The target is a MazF protein, annotated as a transcriptional modulator of MazE/toxin, from Cyanophyceae.

Its sequence is: MPLSKLTYRRGEIRWVRLDPTEGAEAKKTRPCLIVQNDTMNQYGLLTIVMPLRPGSKQAPYAVNIQASSQNGLDKERFIDVGQIRAVDGQRILGLLGVLEPS

The starting antibody Fv, with each chain numbered sequentially, is: VH: EVKLLESGGGLVKPGGSLKLSCTASGIDFDMYSMSWVRQIPEKRLEWVASINYAGKAFYPDSVAGRFTISRDNVRNILYLQMSSLRSEDTALYYCARSPNFDYWGQGTLVTVSS VL: DIVMTQAAFSNPVTLGTSASISCRSTKSLVTSFGIILLYWYLQKPGQSPQLLIYQGSYLFSGVPNRFSSSGSGTDFTLRISRVEAEDVGVYYCAQGFQDPFTFGGGTKLEIK

A model of the two together, with the target as the first chain:
């Protein structure tokens, strides 16, 4: 895939442009987990992502993820259900990695 | 158009050192993980190092402690510093974009021989 | 380490017919989200490897749709319909499921 706007899949960790800016486009991208099912990813204009935030969170609805060569993360990050976002598929950029089974 | 170009290969004696380079163009280099993969002639491919966008490196046990992957995100160059080289390190060394290895360079040959 | 196993040679095929190349892994390559972290690469004579199929069954950009891949976690098959002369080379499967990333030994496709 030569361009970052190509097809994305559930379970991928991708760079996602979350901050719309006018005129002076900045590199304000974040690692996000794609959580939408792939039927909707193939045919829909939107997808659903969860940003991977730095650090850890000790809560029953949070998932802590260690950095690995498979997932491509820089350091430990976490997500929780309150961080779910619907985004235009054009905001989904380059593949960083894939979330492991655990 | 993505282009990866390796250089720095050559002949080196066992125990020696060599530094490989890979110049990248056509991608946002600082946002991607990059890897080195080697191929011993007429044998299987072997992953030897990966580095993510933040500079975190990963190695298999076969090269851990002897090889160091690094990157220069200003000049878009990937490096592999090889030390304590052994005859089994003789191979064609490719750089490739991780995690899918969707783009590969042409390779640079490293020969470790007395 | 996950070992990827391929036969060194395929049965020779006639141009325009189908070929199949098998690959087996020692562990399931399926993630919790159902992504299969299996990859196929072609190395044509004198060239570097090129990606054909990523994440189980997805064609890389520019790869003809006569290539396909199927499998169920540990047993995988690359199929080439209507084999062409440009398909000659060595086909590698690989896994990206766990460190170290590992490749199969390669299967040489032969045209008779």
């Amino acid at each position: 895939m030569p361009l970052s706007k190509l097809t994305y899949r559930r379970g991928e960790i991708r760079w996602v442009r979350l901050d719309p800016t006018e005129g002076a486009e900045a590199k304000k991208t974040r690692p996000c987990l794609i959580v939408q099912n792939d039927t909707m990813n193939q045919y829909g204009l939107l997808t659903i992502v969860m940003p991977l935030r730095p650090g850890s969170k000790q809560a029953p609805y949070a998932v802590n993820i260690q950095a690995s060569s498979q997932n491509g993360l820089d350091k430990e990050r976490f997500i929780d259900v309150g961080q779910i976002r619907a985004v235009d598929g054009q905001r989904i950029l380059g593949l960083l990695g894939v979330l492991e089974p655990s | 158009e993505v282009k990866l170009l390796e250089s720095g290969g050559g002949l080196v004696k066992p125990g020696g050192s060599l530094k490989l380079s890979c110049t990248a163009s056509g991608i946002d280099f600082d946002m991607y993980s990059m890897s080195w993969v080697r191929q011993i002639p007429e044998k299987r491919l072997e992953w030897v190092a990966s580095i993510n966008y933040a500079g975190k490196a990963f190695y298999p046990d076969s090269v851990a402690g002897r090889f160091t992957i690094s990157r220069d995100n200003v000049r878009n160059i990937l490096y592999l510093q090889m030390s304590s080289l052994r005859s089994e390190d003789t191979a064609l060394y490719y750089c490739a974009r991780s995690p899918n290895f969707d783009y590969w360079g042409q390779g640079t040959l490293v020969t470790v021989s007395s | 380490d996950i070992v990827m196993t391929q036969a060194a040679f395929s049965n020779p095929v006639t141009l325009g017919t189908s070929a199949s190349i098998s690959c087996r892994s020692t562990k399931s390559l399926v993630t919790s989200f159902g992504i299969i972290l299996l990859y196929w690469y072609l190395q044509k004579p004198g060239q570097s490897p090129q990606l054909l199929i990523y994440q189980g069954s997805y064609l890389f950009s520019g790869v003809p749709n006569r290539f396909s891949s199927s499998g169920s976690g540990t047993d995988f098959t690359l199929r080439i319909s209507r084999v062409e002369a440009e398909d000659v080379g060595v086909y590698y499967c690989a896994q990206g499921f766990q460190d170290p990333f590992t490749f199969g030994g390669g299967t040489k496709l032969e045209i008779k």

All structures and binding outcomes here are computed predictions rather than measurements.

Under light S61D, predicted binding to the target is essentially unaffected, and the starting design remains the incumbent, the best design so far. Position 61 lies in CDR-L2, where neither serine nor aspartate keeps a steady contact with the target. The new negative charge appears to have no partner to attract or repel.

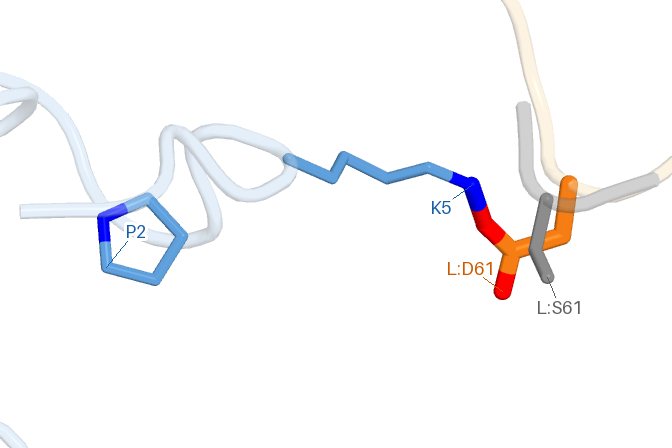
Light S61D near target Pro2 and Lys5, with the old side chain in gray, the new one in orange and target residues in blue. Dashes in these pictures mark polar contacts in a single prediction; the text follows the consensus of the predictions, so the two can differ.

Predicted affinity after heavy S50Q stands above that of the incumbent, and the edit is carried forward. The short serine in CDR-H2 has no lasting contact, whereas glutamine reaches far enough to hydrogen bond to the backbone of target Ser69, which probably explains the gain. The light chain adjusts as well: its Phe97 backbone bonds to target Gln70, its Asp99 releases that residue, and its Gln55 stops packing against target Arg9.

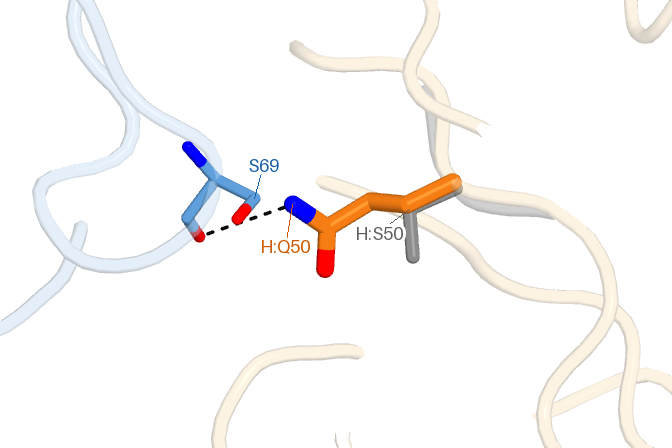
Heavy S50Q beside target Ser69.

With heavy N100W, light F33E and light L59T tried together, modelled binding drops sharply, and the incumbent stays. In the incumbent, light Phe33 of CDR-L1 rests against target Arg10, Gly11 and Leu99, while heavy Asn100 and light Leu59 only graze target Leu95 and Ser4, respectively. The variant cannot be placed reliably on the target, so its contacts are unknown. Replacing a well-seated ring with a charge is a plausible cause, but so is the bulk of tryptophan in CDR-H3.

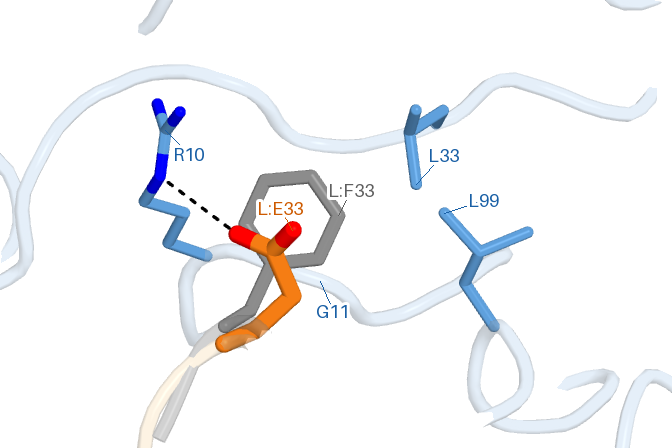
Light F33E with target Arg10, Gly11, Leu33 and Leu99.

Adding heavy Y53R and heavy F58L should make binding weaker, so neither is kept. Both edits remove an aromatic ring from CDR-H2. Tyr53 packs against target Trp15, Asp74 and Leu96 and hydrogen bonds to Asp74; arginine keeps only the Trp15 contact and forms no salt bridge with the aspartate. Leu58 still meets target Ser69 but loses Ser68, and the bond from heavy Gln50 to Ser69 also disappears. The loop seems to fit less closely, although the two edits cannot be weighed separately.

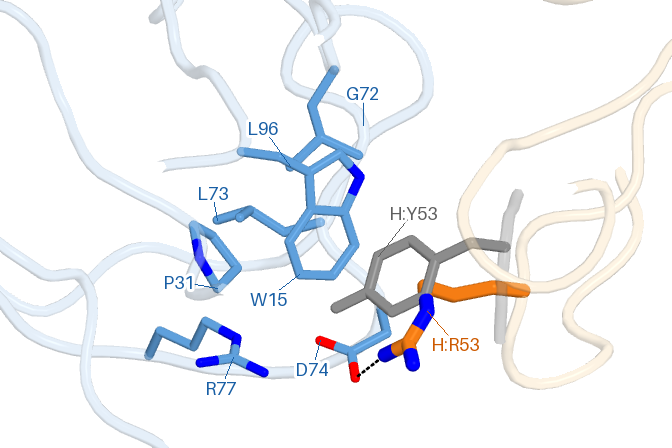
Heavy Y53R among target residues including Trp15, Asp74 and Leu96.

The calculations indicate that light F33D disfavors complex formation, and the incumbent is retained. Aspartate forms a salt bridge with target Arg10 but gives up the ring's packing against Arg10, Gly11 and Leu99. Heavy Met31 also loses touch with target Thr29. Because this edit stands alone, it suggests that nonpolar coverage of this patch is worth more than an ion pair, whose partners must shed water in order to meet.

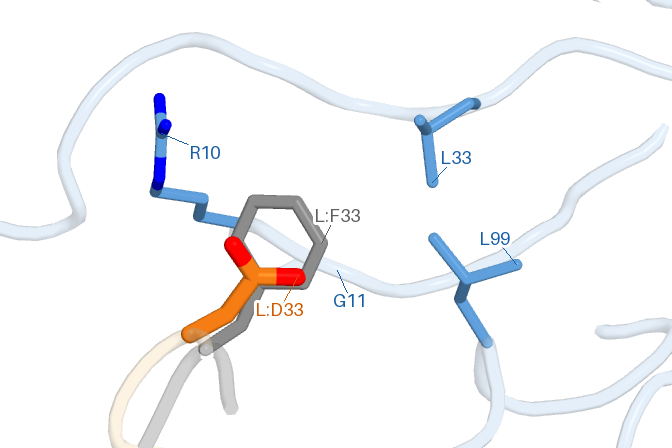
Light F33D with target Arg10, Gly11, Leu33 and Leu99.

The predicted binding outcome for light S57F, set against the incumbent, is a wash, and serine stays. This CDR-L2 position has no steady contact to begin with, and phenylalanine merely brushes target Leu3, while heavy Met31 again leaves target Thr29. A large hydrophobic side chain presumably adds little when so little of it meets the target.

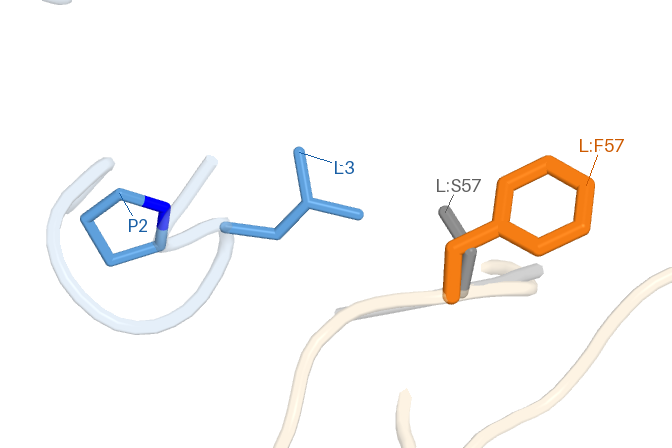
Light S57F near target Pro2 and Leu3.

Under heavy N100R, light T31G and light F33H, predicted binding is far worse, and all are discarded. The edits place a positive charge where heavy Asn100 skims target Leu95, remove a threonine lying loosely against target Val98, Leu99 and Pro101, and make the ring at light position 33 smaller and more polar. No dependable bound arrangement emerges. The earlier variant that altered both heavy Asn100 and light Phe33 behaved similarly, but neither variant isolates the cause.

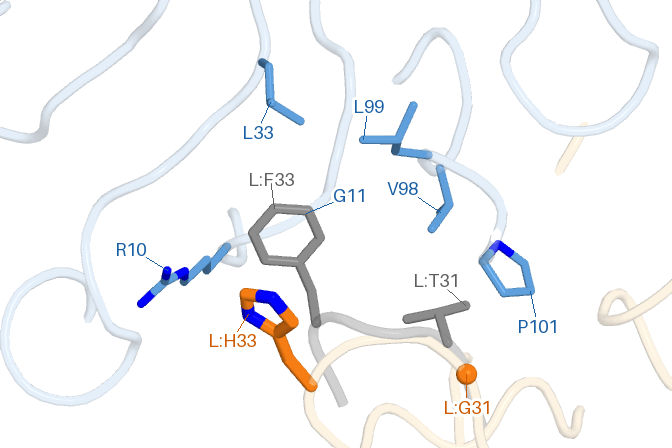
Light F33H and T31G, laid onto the earlier design's pose, with target Arg10, Gly11, Val98, Leu99 and Pro101.

Computed affinity after light F101Y stands above that of the incumbent, which this variant replaces. Phenylalanine in CDR-L3 simply packs against target Ser69. Tyrosine preserves that contact, extends it to Gln70, and hydrogen bonds to the Ser69 side chain and the backbone of both residues. The added hydroxyl appears to suit this polar target loop, outweighing the loss of the contact between heavy Met31 and target Thr29.

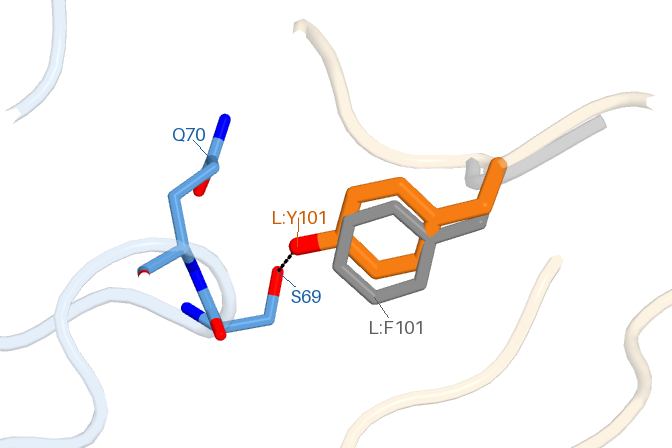
Light F101Y beside target Ser69 and Gln70.

When light T31N is tried, modelled binding holds steady, and the incumbent keeps its threonine. That CDR-L1 residue has only glancing contact with target Val98 and Leu99, whereas asparagine hydrogen bonds to the Leu99 backbone. The new bond brings no evident benefit, perhaps because it does little more than replace bonds to water.

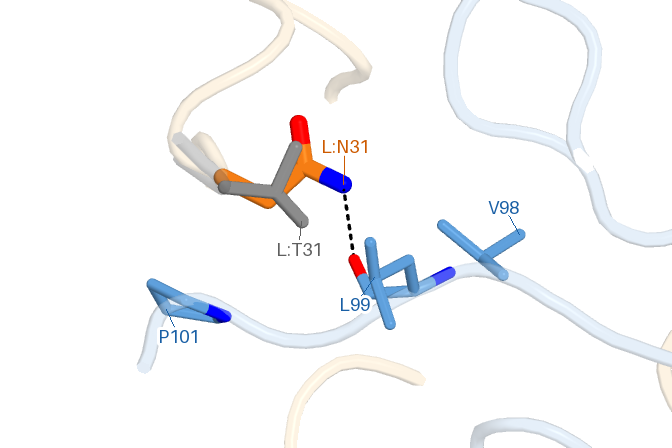
Light T31N with target Val98, Leu99 and Pro101.

Adding heavy K56N should leave binding about the same, and the edit is not adopted here. The CDR-H2 lysine grazes target Ala67 and Asp74, and asparagine is equally tentative against Leu73 and Asp74. Lysine forms no salt bridge with the nearby aspartate, which may be why its charge is dispensable.

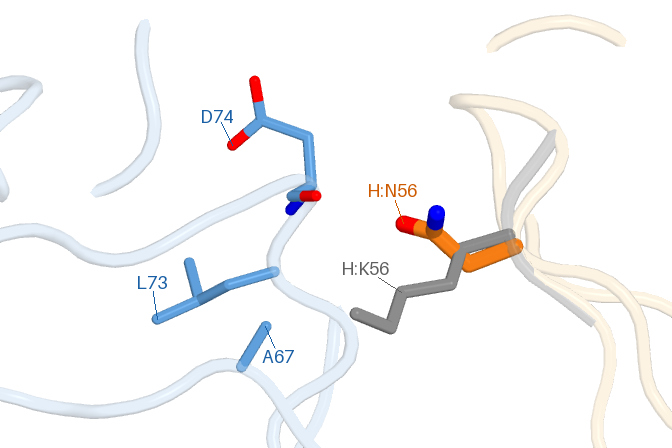
Heavy K56N near target Ala67, Leu73 and Asp74.

The calculations indicate that light Y101K is roughly neutral toward complex formation, so tyrosine remains. Lysine keeps the hydrogen bond to target Ser69 but loses the ring's packing and the backbone bonds to Ser69 and Gln70. That these losses cost so little is not obvious from the contacts. One reading is that the bond to the Ser69 side chain matters most, since tyrosine and lysine both supply it and phenylalanine cannot.

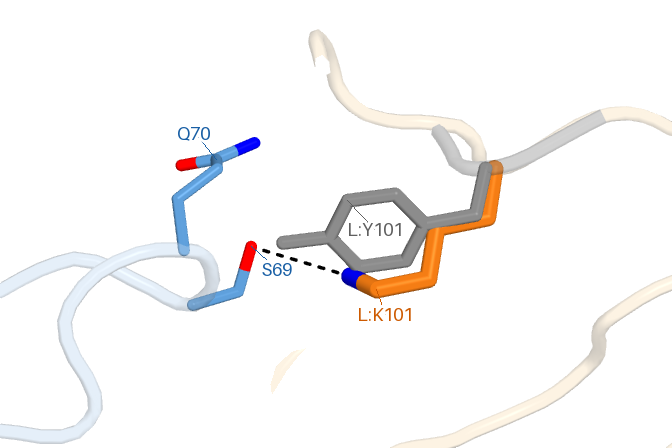
Light Y101K beside target Ser69 and Gln70.

For heavy Y32F with light D99W, the predicted binding outcome is a large loss, and the incumbent stands. In CDR-H1, phenylalanine packs against target Gly94 just as tyrosine does. In CDR-L3, tryptophan exchanges the aspartate's hydrogen bond to target Ser69 for packing on the same residue. Losing a polar partner for that serine is the more visible change, but the contacts hardly account for so large an effect, and neither edit is tested alone.

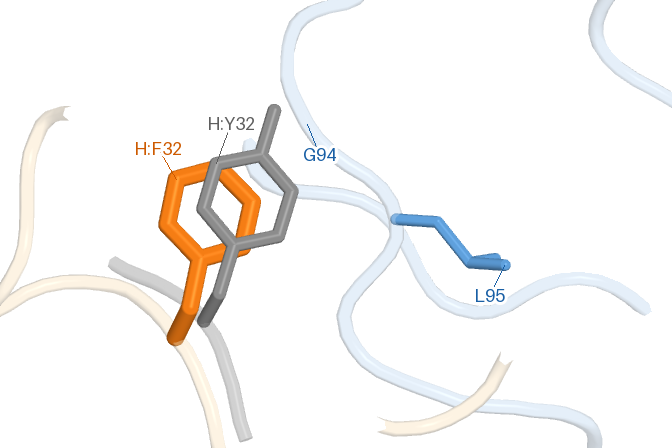
Heavy Y32F with target Gly94 and Leu95.

Under heavy K56N with light F97L, predicted binding is better, and both edits enter the incumbent. Asn56 again only skims target Leu73 and Asp74. In CDR-L3, leucine retains the phenylalanine's packing against target Pro101 and its backbone bond to target Gln70, while light Ser32 gains a hydrogen bond to the backbone of target Glu100. As K56N alone was neutral in the same background, the gain likely comes from F97L, by itself or in the pairing. The smaller side chain may let CDR-L1 settle against the end of the target chain.

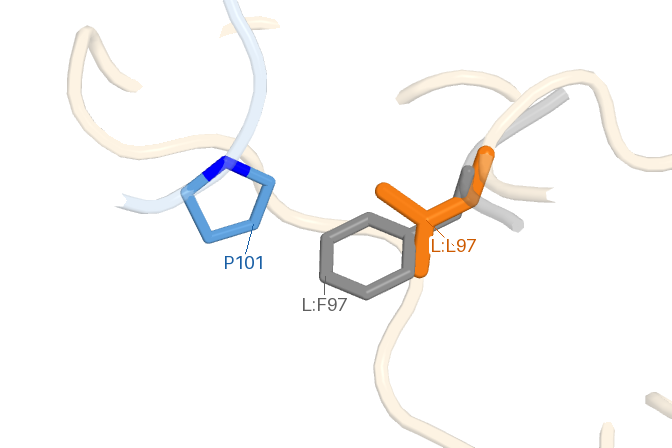
Light F97L beside target Pro101.

Predicted affinity after heavy P99E, light T31S and light Y58W stands below that of the incumbent, and none is kept. Glutamate packs against target Leu95 as the CDR-H3 proline does, but puts a charge beside a hydrophobic residue. Ser31 trades packing on target Val98 for a bond to the Leu99 backbone, and Trp58 in CDR-L2 keeps target Arg9 but loses Leu6. Heavy Met31, light Phe33 and light Ile35 also shed contacts. Thinner packing overall may explain the decline, despite a further bond from light Ser32 to target Leu99.

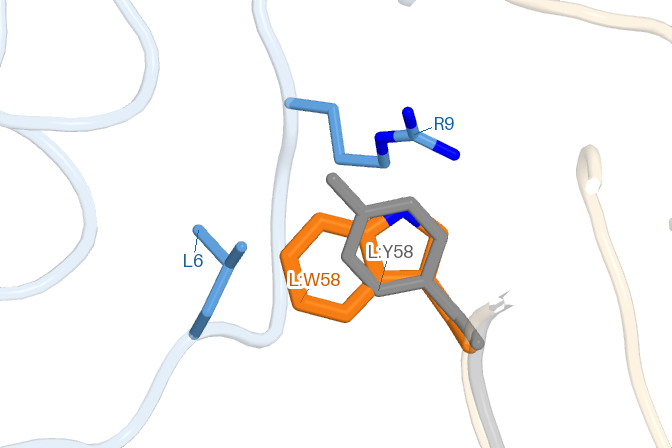
Light Y58W with target Leu6 and Arg9.

With light V30L, F33Y and L97F tried together, modelled binding drops, leaving the incumbent unchanged. Leu30 loses the valine's faint contact with target Pro101. Tyr33 bonds to the backbone of target Leu99 and still packs on Gly11 and Leu99, but no longer on target Arg10 or Leu33. The restored Phe97 makes the same contacts as leucine, while light Ser32 shifts its bond from target Glu100 to Pro101. The result is consistent with preferences for phenylalanine at light 33 and leucine at light 97, without establishing either.

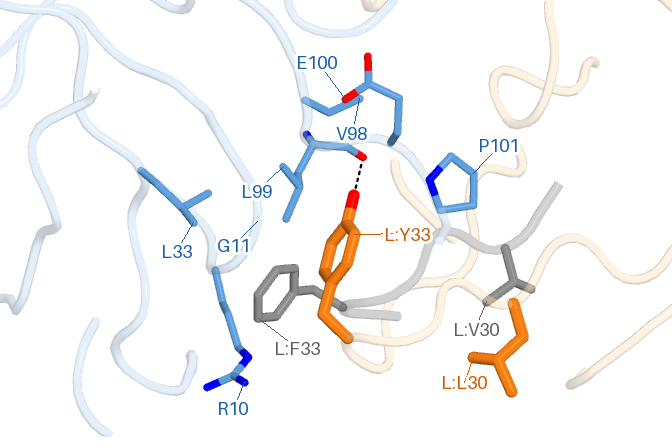
Light F33Y and V30L among target residues including Arg10, Gly11, Leu99 and Pro101.

Adding heavy M31I should make binding weaker, so methionine is retained. Both residues pack against target Trp15 from CDR-H1 and hydrogen bond to it through their own backbone, but only methionine also reaches target Leu93. Hydrophobicity alone seems insufficient here, as the shorter, branched isoleucine probably cannot follow the surface as a flexible chain can.

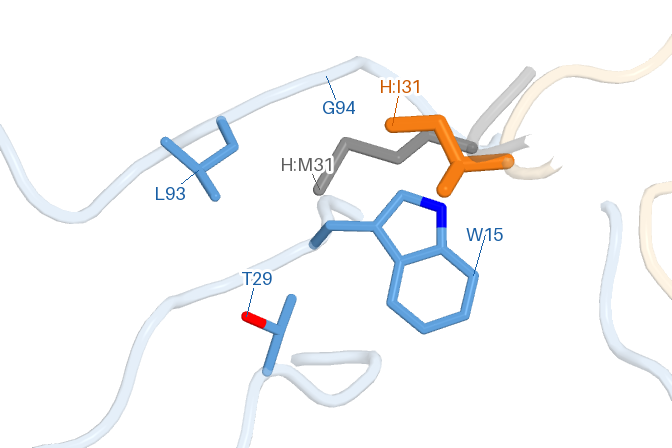
Heavy M31I with target Trp15, Thr29, Leu93 and Gly94.

The calculations indicate that heavy S33N, A54G and N100Q together favor complex formation, and all are carried forward. Where the CDR-H1 serine only brushes target Leu96, Asn33 hydrogen bonds to the backbones of Gly72 and Leu96 and packs on Gly72. Gly54 largely gives up the alanine's contact with target Asp74, while Gln100 packs on target Leu95, which asparagine only grazes. Heavy Gln50 and Asn52 also engage the target loop around Ser69 more closely. These gains appear to outweigh contacts lost by heavy Met31, light Ser32 and light Gln55, although no single edit can be credited.

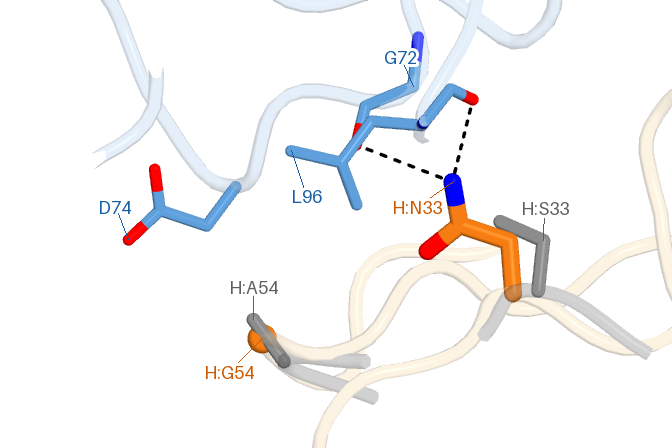
Heavy S33N and A54G with target Gly72, Asp74 and Leu96.

This variant is the best design overall. It carries heavy S33N, S50Q, A54G, K56N and N100Q with light F97L and F101Y, and it is predicted to bind far better than the starting design, through a confidently modelled interface.

Its sequence is: VH: EVKLLESGGGLVKPGGSLKLSCTASGIDFDMYNMSWVRQIPEKRLEWVAQINYGGNAFYPDSVAGRFTISRDNVRNILYLQMSSLRSEDTALYYCARSPQFDYWGQGTLVTVSS VL: DIVMTQAAFSNPVTLGTSASISCRSTKSLVTSFGIILLYWYLQKPGQSPQLLIYQGSYLFSGVPNRFSSSGSGTDFTLRISRVEAEDVGVYYCAQGLQDPYTFGGGTKLEIK

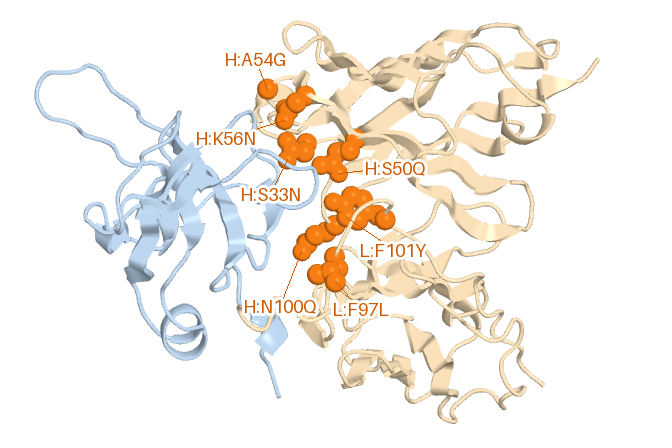
The whole final complex, with the target in pale blue, the binder in pale orange and the side chains that differ from the start as orange spheres.

The predictions favor a binder that meets the target loop from Ser68 to Asp74 with well-placed hydrogen bonding groups. Heavy Gln50 and light Tyr101 have the clearest support, and lysine serves about as well at the latter position. Heavy Asn33, Asn52 and Asn56 add bonds to the loop's backbone, while light Asp99 bonds to Ser69 and heavy Phe58 lies against it.

Elsewhere the models favor close packing. Target Trp15 is covered by flexible heavy Met31 and aromatic heavy Tyr53, which also bonds to target Asp74, and heavy Tyr32, Pro99 and Gln100 line the target's Gly94 to Leu96 stretch. Light Phe33, Ile35, Leu37 and Tyr58 cover the surface around target Arg9 to Gly11, Val98 and Leu99, with light Gln55 bonding to Arg9 and Glu12. At light 97, leucine appears preferable to phenylalanine.

The predictions argue most directly against aspartate at light 33 and isoleucine at heavy 31. With less certainty, since those edits came in groups, they discourage removing the CDR-H2 rings, placing bulky or charged residues at heavy 99 or 100, and replacing light Asp99 with tryptophan. The substitutions tried at light 57 and 61 offer no predicted return, and a new hydrogen bond or salt bridge is seldom favored when it comes at the expense of existing packing.